The target was the putative glucose-specific phosphotransferase enzyme IIA component from Selenomonadaceae.

Target sequence: MTAAKSLCQVLLAPFSGKTVELASVPDPVFAEKLTGDGLAIELNSDTVLAPCDGVISLFFDTKHAFAITTDDGIQILVHVGLDSIILNGEGLTALKKSGDRVKAGTPIIKVDLDVLKKNSINMISPVLVVNYDKVSDLKTRSAGCEVAAGSDEVLQYALAV

Starting minibinder sequence: SKVKELKKIRKRFKKLAFDEGTQKAMALFVMLFELLKQQNEDPDEEEEYDELLEEAKEDEKENQKIVDKVYKERKKKNGGGKNN

A model of the two together, with the target as the first chain:
Amino acid sequence: MTAAKSLCQVLLAPFSGKTVELASVPDPVFAEKLTGDGLAIELNSDTVLAPCDGVISLFFDTKHAFAITTDDGIQILVHVGLDSIILNGEGLTALKKSGDRVKAGTPIIKVDLDVLKKNSINMISPVLVVNYDKVSDLKTRSAGCEVAAGSDEVLQYALAV
Amino acid sequence: SKVKELKKIRKRFKKLAFDEGTQKAMALFVMLFELLKQQNEDPDEEEEYDELLEEAKEDEKENQKIVDKVYKERKKKNGGGKNN
């Protein structure tokens, strides 16, 4: 039996805020898809949520980004702001760790928005499928939409076999 | 192979990090490499992954020096120049 198999998966918004087209992100690492394909959200919420079920497969020591690997092997990167590595963890509290299994909507990072603002952090925050060669039909919510963390779908894809 | 693809894009990450001032580029490349290594099922490529990852970590350390300098310069502009 060699029938093609397609699995439709969705990502929930890990941040509340306004959607941004990935190509418009003012950081070429993200805009050129060097780390994946997806979208960004100009975040205005203080709790970053898991966008999907899976295992936290990487968590930056500086607490500004993490990756979830789904049971299908799809790797999702959630990155708080741009150039936020300069905070060296200030204003960012990890609520989970690498190796933890989580469900969509699980709180992962607590963000002190005043600290980020004080340091002039650009709040545009990428949400990416890292290994996007493993998916098809990747679709993102249109730019300029207000989304609520944990409630609104922002990205979908199919797993083509 | 995926290793060959990573070697090609490494040049772009290094240019962004060292020539164009994209301050976190090598940290993101190391992250990308670690995630893709987790998916590697070819034992013949394992050594190449390890060698390239070690090189990327060295590049990330050099990139971090630039990040630290930028952070110090931002503090000088905001704090009025008291440093030693």

All structures and outcomes here reflect a prediction model's reading of the interface, not laboratory measurements.

## Candidate 1: Gln39 to Leu

Changing Gln39 to Leu in the binder's second helix was predicted to leave the complex about as stable as before. Glutamine rested against target Gln75, and leucine kept that contact while also reaching target Asn131. Both partners are polar, so a hydrophobic side chain may have had little to gain. The starting sequence remained the working design.

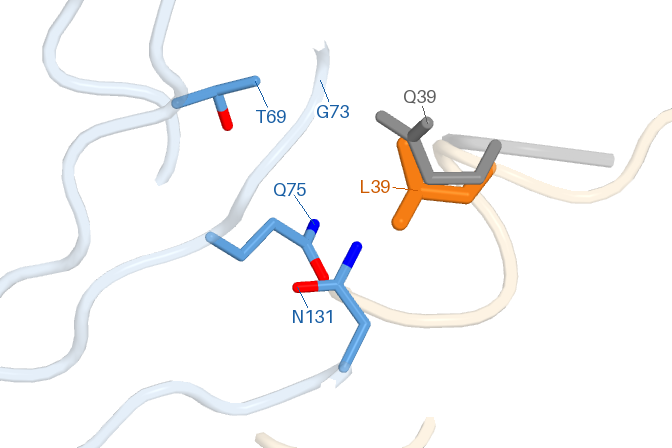
Gln39 to Leu, with the old side chain in gray, the new one in orange, and target Thr69, Gly73, Gln75 and Asn131 in blue. Only one of the repeated predictions is pictured each time, with dashes for its possible hydrogen bonds; the discussion ignores those that don't recur across predictions.

## Candidate 2: Ala27 to Gly

Ala27 to Gly, also in helix 2, was predicted to destabilize the complex. Alanine only grazed target Phe60 and Ile85, and glycine made no lasting contact. Losing the methyl group may have left a small hydrophobic gap, and glycine's flexibility also tends to weaken helices. Alanine stayed.

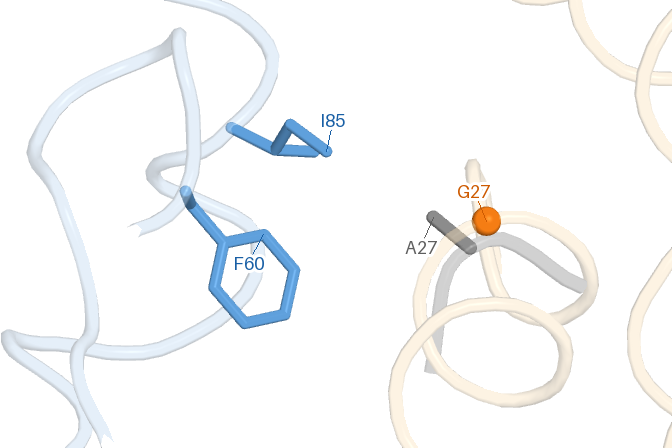
Ala27 to Gly beside target Phe60 and Ile85.

## Candidate 3: Leu28 to Val

Shortening Leu28 to Val in helix 2 destabilized the predicted complex. Leucine lay against target Val29 and Phe30, whereas valine touched Val29 and Thr35 but missed the aromatic ring. That contact plausibly mattered in this version of the binder, although valine's poorer fit to helices could also have contributed. The mutation was dropped.

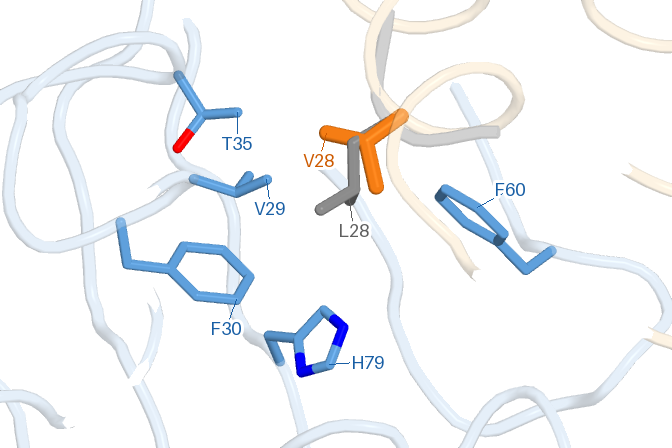
Leu28 to Val among target Val29, Phe30, Thr35, Phe60 and His79.

## Candidate 4: Phe33 to Val

The helix 2 mutation Phe33 to Val was predicted to stabilize the complex greatly. Neither side chain had a persistent contact with the target, so the contacts did not explain the result. A smaller residue might have changed how the binder's own helices fitted together, but that is conjecture. This candidate became the working design.

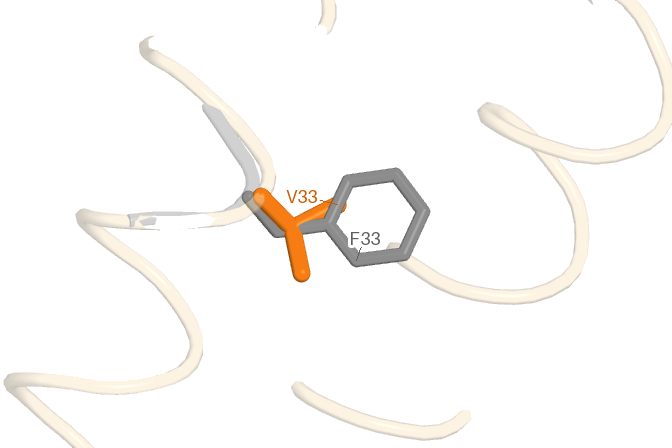
Phe33 to Val, with no target residue near enough to be shown.

## Candidate 5: Gln38 to Asn

With Gln38 changed to Asn in helix 2, the prediction was a destabilized complex. Glutamine formed a hydrogen bond to the backbone of target Ser57. Asparagine carries the same amide on a chain one carbon shorter and apparently could not reach. Binder Gln39 gained hydrogen bonds to target Asn131 and the Gly73 backbone, but these did not seem to compensate. Gln38 was retained.

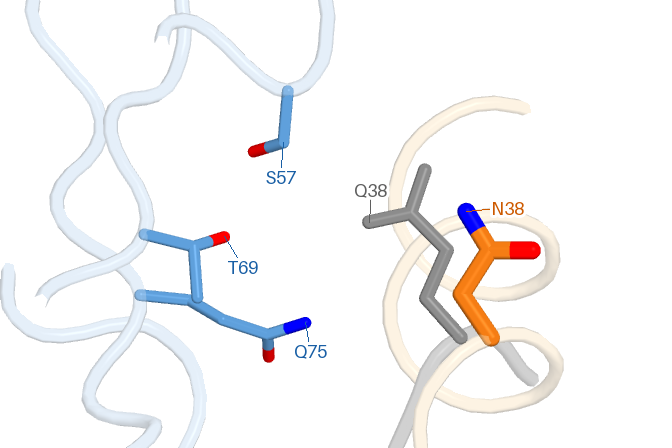
Gln38 to Asn near target Ser57, Thr69 and Gln75.

## Candidate 6: Leu28 to Phe

Enlarging Leu28 to Phe made little difference to predicted stability. The ring preserved leucine's contacts with target Val29 and Phe30 and extended to Phe60 and His79. This largely hydrophobic patch evidently had room for an aromatic residue, but touching more of it brought no clear benefit. The working design kept leucine.

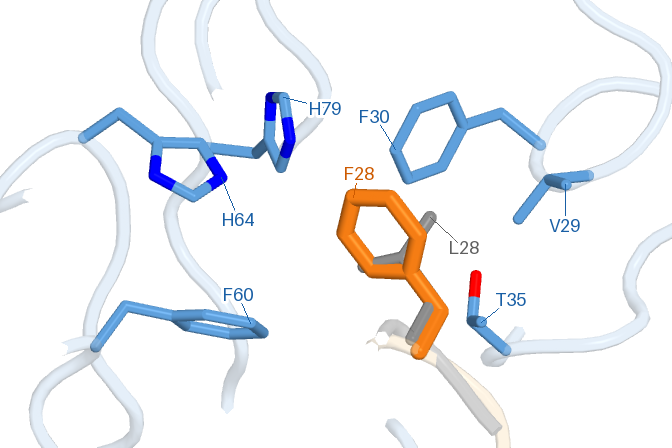
Leu28 to Phe with target Val29, Phe30, Thr35, Phe60, His64 and His79.

## Candidate 7: Tyr71 to Val

In helix 3, Tyr71 to Val was predicted neither to stabilize nor to destabilize the complex. Both residues leaned on target Ile86, suggesting that a modest nonpolar surface could serve this contact about as well as a large ring. Tyrosine remained in place.

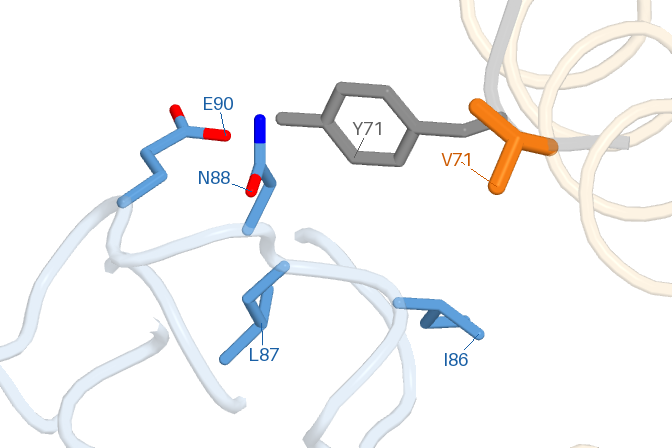
Tyr71 to Val alongside target Ile86, Leu87, Asn88 and Glu90.

## Candidate 8: Leu35 to Val

Trimming Leu35 to Val in helix 2 was predicted to destabilize the complex. Leucine nestled against target Leu58, Ala67 and Val130, while its backbone formed a hydrogen bond to target Gln75. Valine kept that bond and touched Gln75 and Val130, but lost Leu58 and Ala67. The bond from binder Gln38 to target Ser57 also disappeared. Leucine's length probably let it span this hydrophobic patch, and it was kept.

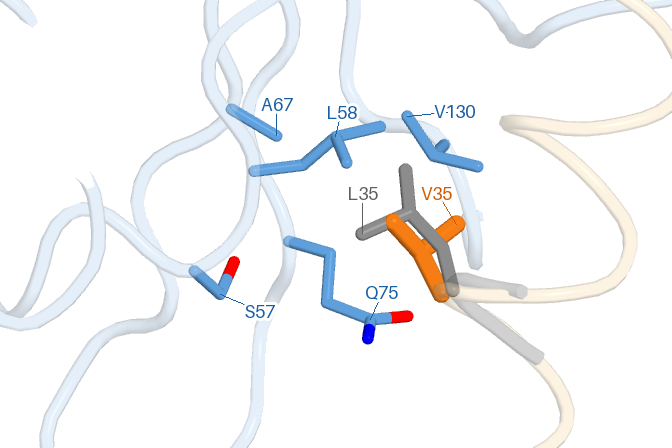
Leu35 to Val amid target Ser57, Leu58, Ala67, Gln75 and Val130.

## Candidate 9: Gln23 to Asp

Gln23 to Asp, in the loop before helix 2, left predicted stability essentially unchanged. Glutamine only brushed target Asp83 and Ile86, so little seemed to be lost when aspartate engaged neither. Neighboring binder Lys24 gained a salt bridge to target Asp83, without an overall benefit. The mutation was not carried forward.

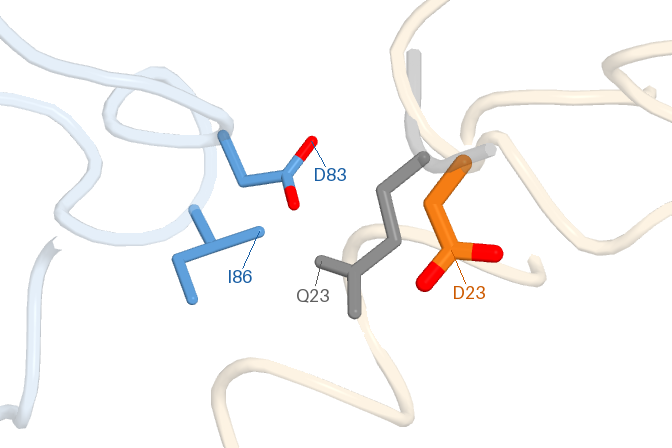
Gln23 to Asp next to target Asp83 and Ile86.

## Candidate 10: Lys24 to Asp

A charge reversal at the start of helix 2, Lys24 to Asp, was predicted to stabilize the complex. Lysine had formed salt bridges with target Asp27 and Asp83 in the starting model, but in the working design it merely rested on target Ile85. Aspartate formed hydrogen bonds to target His79 and to the backbone of Asp83 and Ile85, while its own backbone also bonded to Asp83. In the adjoining binder loop, Thr22 met target Val29, and Gln23 gained a backbone hydrogen bond to target Asp83.

The new negative charge sat close to both target aspartates, which would ordinarily be unfavorable. One reading is that a short polar side chain let the binder's backbone settle against the target, outweighing any repulsion. Asp24 joined Val33 in the working design.

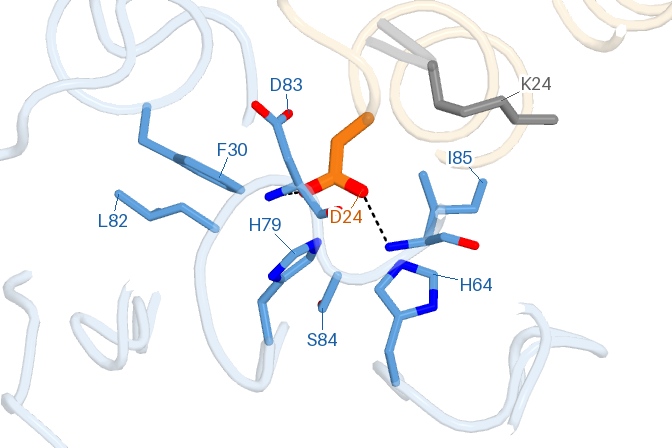
Lys24 to Asp with target residues including Phe30, His79, Asp83 and Ile85.

## Candidate 11: Asp24 to Ser

Predicted stability held about level when Asp24 was changed to Ser. Serine bonded to target Asp83 through both its backbone and its side chain. It gave up aspartate's bonds to target His79 and Ile85, but also removed the close approach of like charges, and these effects may have offset each other. The advantage over lysine therefore seemed to lie in being short and polar rather than in being negative. Asp24 stayed.

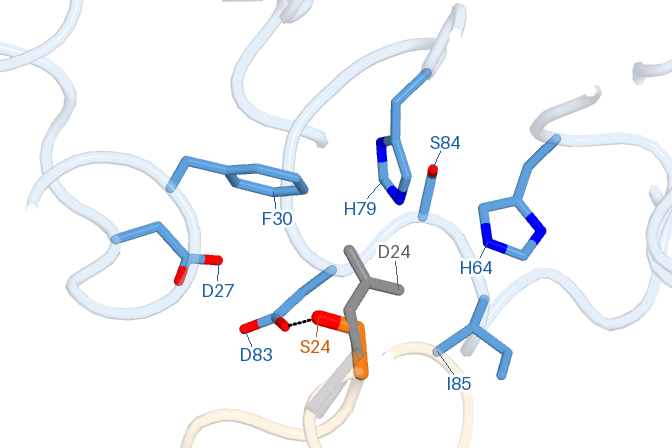
Asp24 to Ser with target residues including Asp27, His79, Asp83 and Ile85.

## Candidate 12: Met31 to Phe

Met31 to Phe, midway along helix 2, had no clear effect on the predicted stability of the complex. Methionine lay across target Leu58, Phe60 and Leu77, and phenylalanine added Phe66 and Ala67. Meanwhile, binder Asp24 lost its hydrogen bond to target His79 and its packing against Ile85. The bulkier ring may have traded contacts at one site for contacts at another. Methionine was retained.

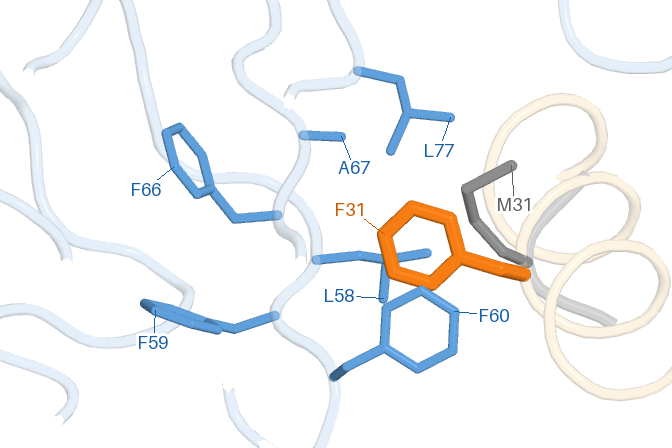
Met31 to Phe against target Leu58, Phe59, Phe60, Phe66, Ala67 and Leu77.

## Candidate 13: Leu28 to Val

Leu28 to Val, now in a binder carrying Val33 and Asp24, was predicted to leave stability about the same. Valine again touched target Val29 and Thr35 while losing Phe30, and binder Asp24 lost its bond to target His79. The same mutation had been unfavorable in candidate 3, and the local contacts did not explain the difference. Perhaps the intervening mutations had made the interface less dependent on this position. The working design was unchanged.

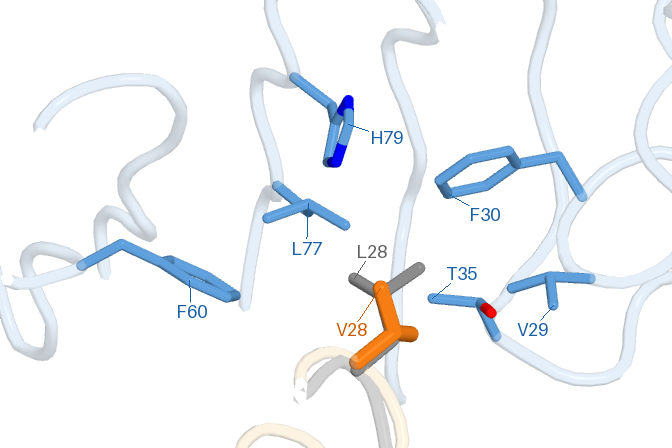
Leu28 to Val surrounded by target Val29, Phe30, Thr35, Phe60, Leu77 and His79.

## Candidate 14: Asn84 to Gln

At the binder's C-terminus, Asn84 to Gln was predicted to be neutral for the complex. Neither amide held a contact with the target, consistent with a conservative change in a loose tail. Asparagine remained.

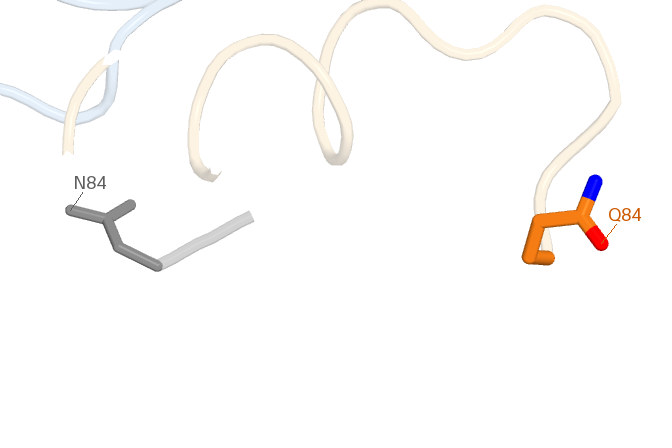
Asn84 to Gln, with the old binder superimposed on the new pose and no target residue close enough to show.

## Candidate 15: Arg12 to Asp

Switching Arg12 to Asp in helix 1 neither stabilized nor destabilized the modelled complex appreciably. Arginine formed a salt bridge with target Glu32 and lay against target Leu34, and aspartate did neither. Salt bridges can contribute little when water competes for the charges, which may explain the tolerance. The mutation was not adopted.

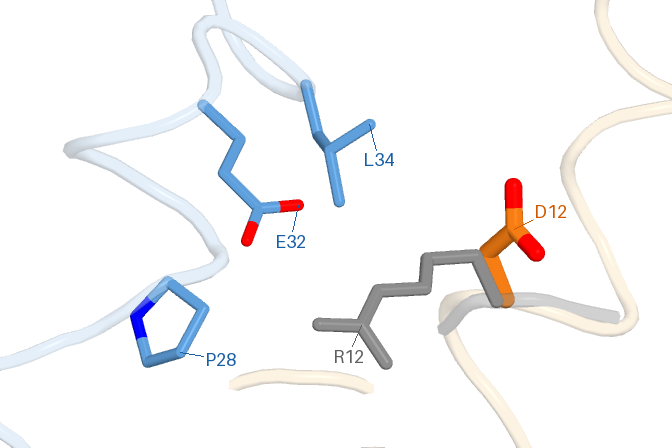
Arg12 to Asp near target Pro28, Glu32 and Leu34.

## The final design and the target's preferences

The best design overall was candidate 10, which carried Phe33 to Val and Lys24 to Asp. Its complex was predicted to be far more stable than the starting one, and its interface was modelled with confidence.

Final sequence: SKVKELKKIRKRFKKLAFDEGTQDAMALFVMLVELLKQQNEDPDEEEEYDELLEEAKEDEKENQKIVDKVYKERKKKNGGGKNN

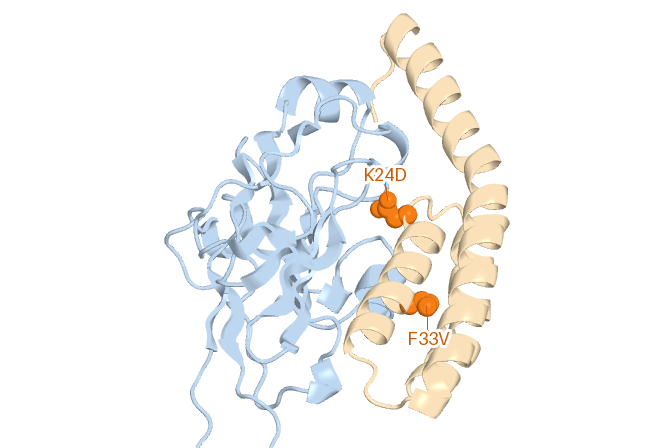
The whole final complex, with the target in pale blue, the binder in pale orange and the side chains that differ from the start as orange spheres.

The predictions favored an interface built around a hydrophobic face on binder helix 2. Leu35 reached target Leu58, Ala67 and Val130, and either Met or Phe at binder position 31 covered target Leu58, Phe60 and Leu77. Leu or Phe at position 28 reached target Val29 and Phe30, while binder Ala27 sat against target Phe60. Polar residues suited the ends of this face: Asp or Ser at position 24 beside target Asp83, and Gln at position 38, long enough to reach the backbone of target Ser57. Away from direct contact, Val was strongly preferred to Phe at position 33.

On the flanks, binder Phe13 and Leu16 covered the area around target Val29, and binder Val67, Val70, Tyr71 and Arg74 gathered around target Ile86. Of these, only Tyr71 was varied, and it tolerated valine.

The predictions argued against Lys at binder position 24, Gly at 27, Phe at 33, Val at 35 and Asn at 38, while the cost of Val at 28 depended on the rest of the sequence. They favored keeping enough reach along helix 2, but gave no clear reward for extra aromatic bulk at 28 or 31, or for the salt bridge at 12.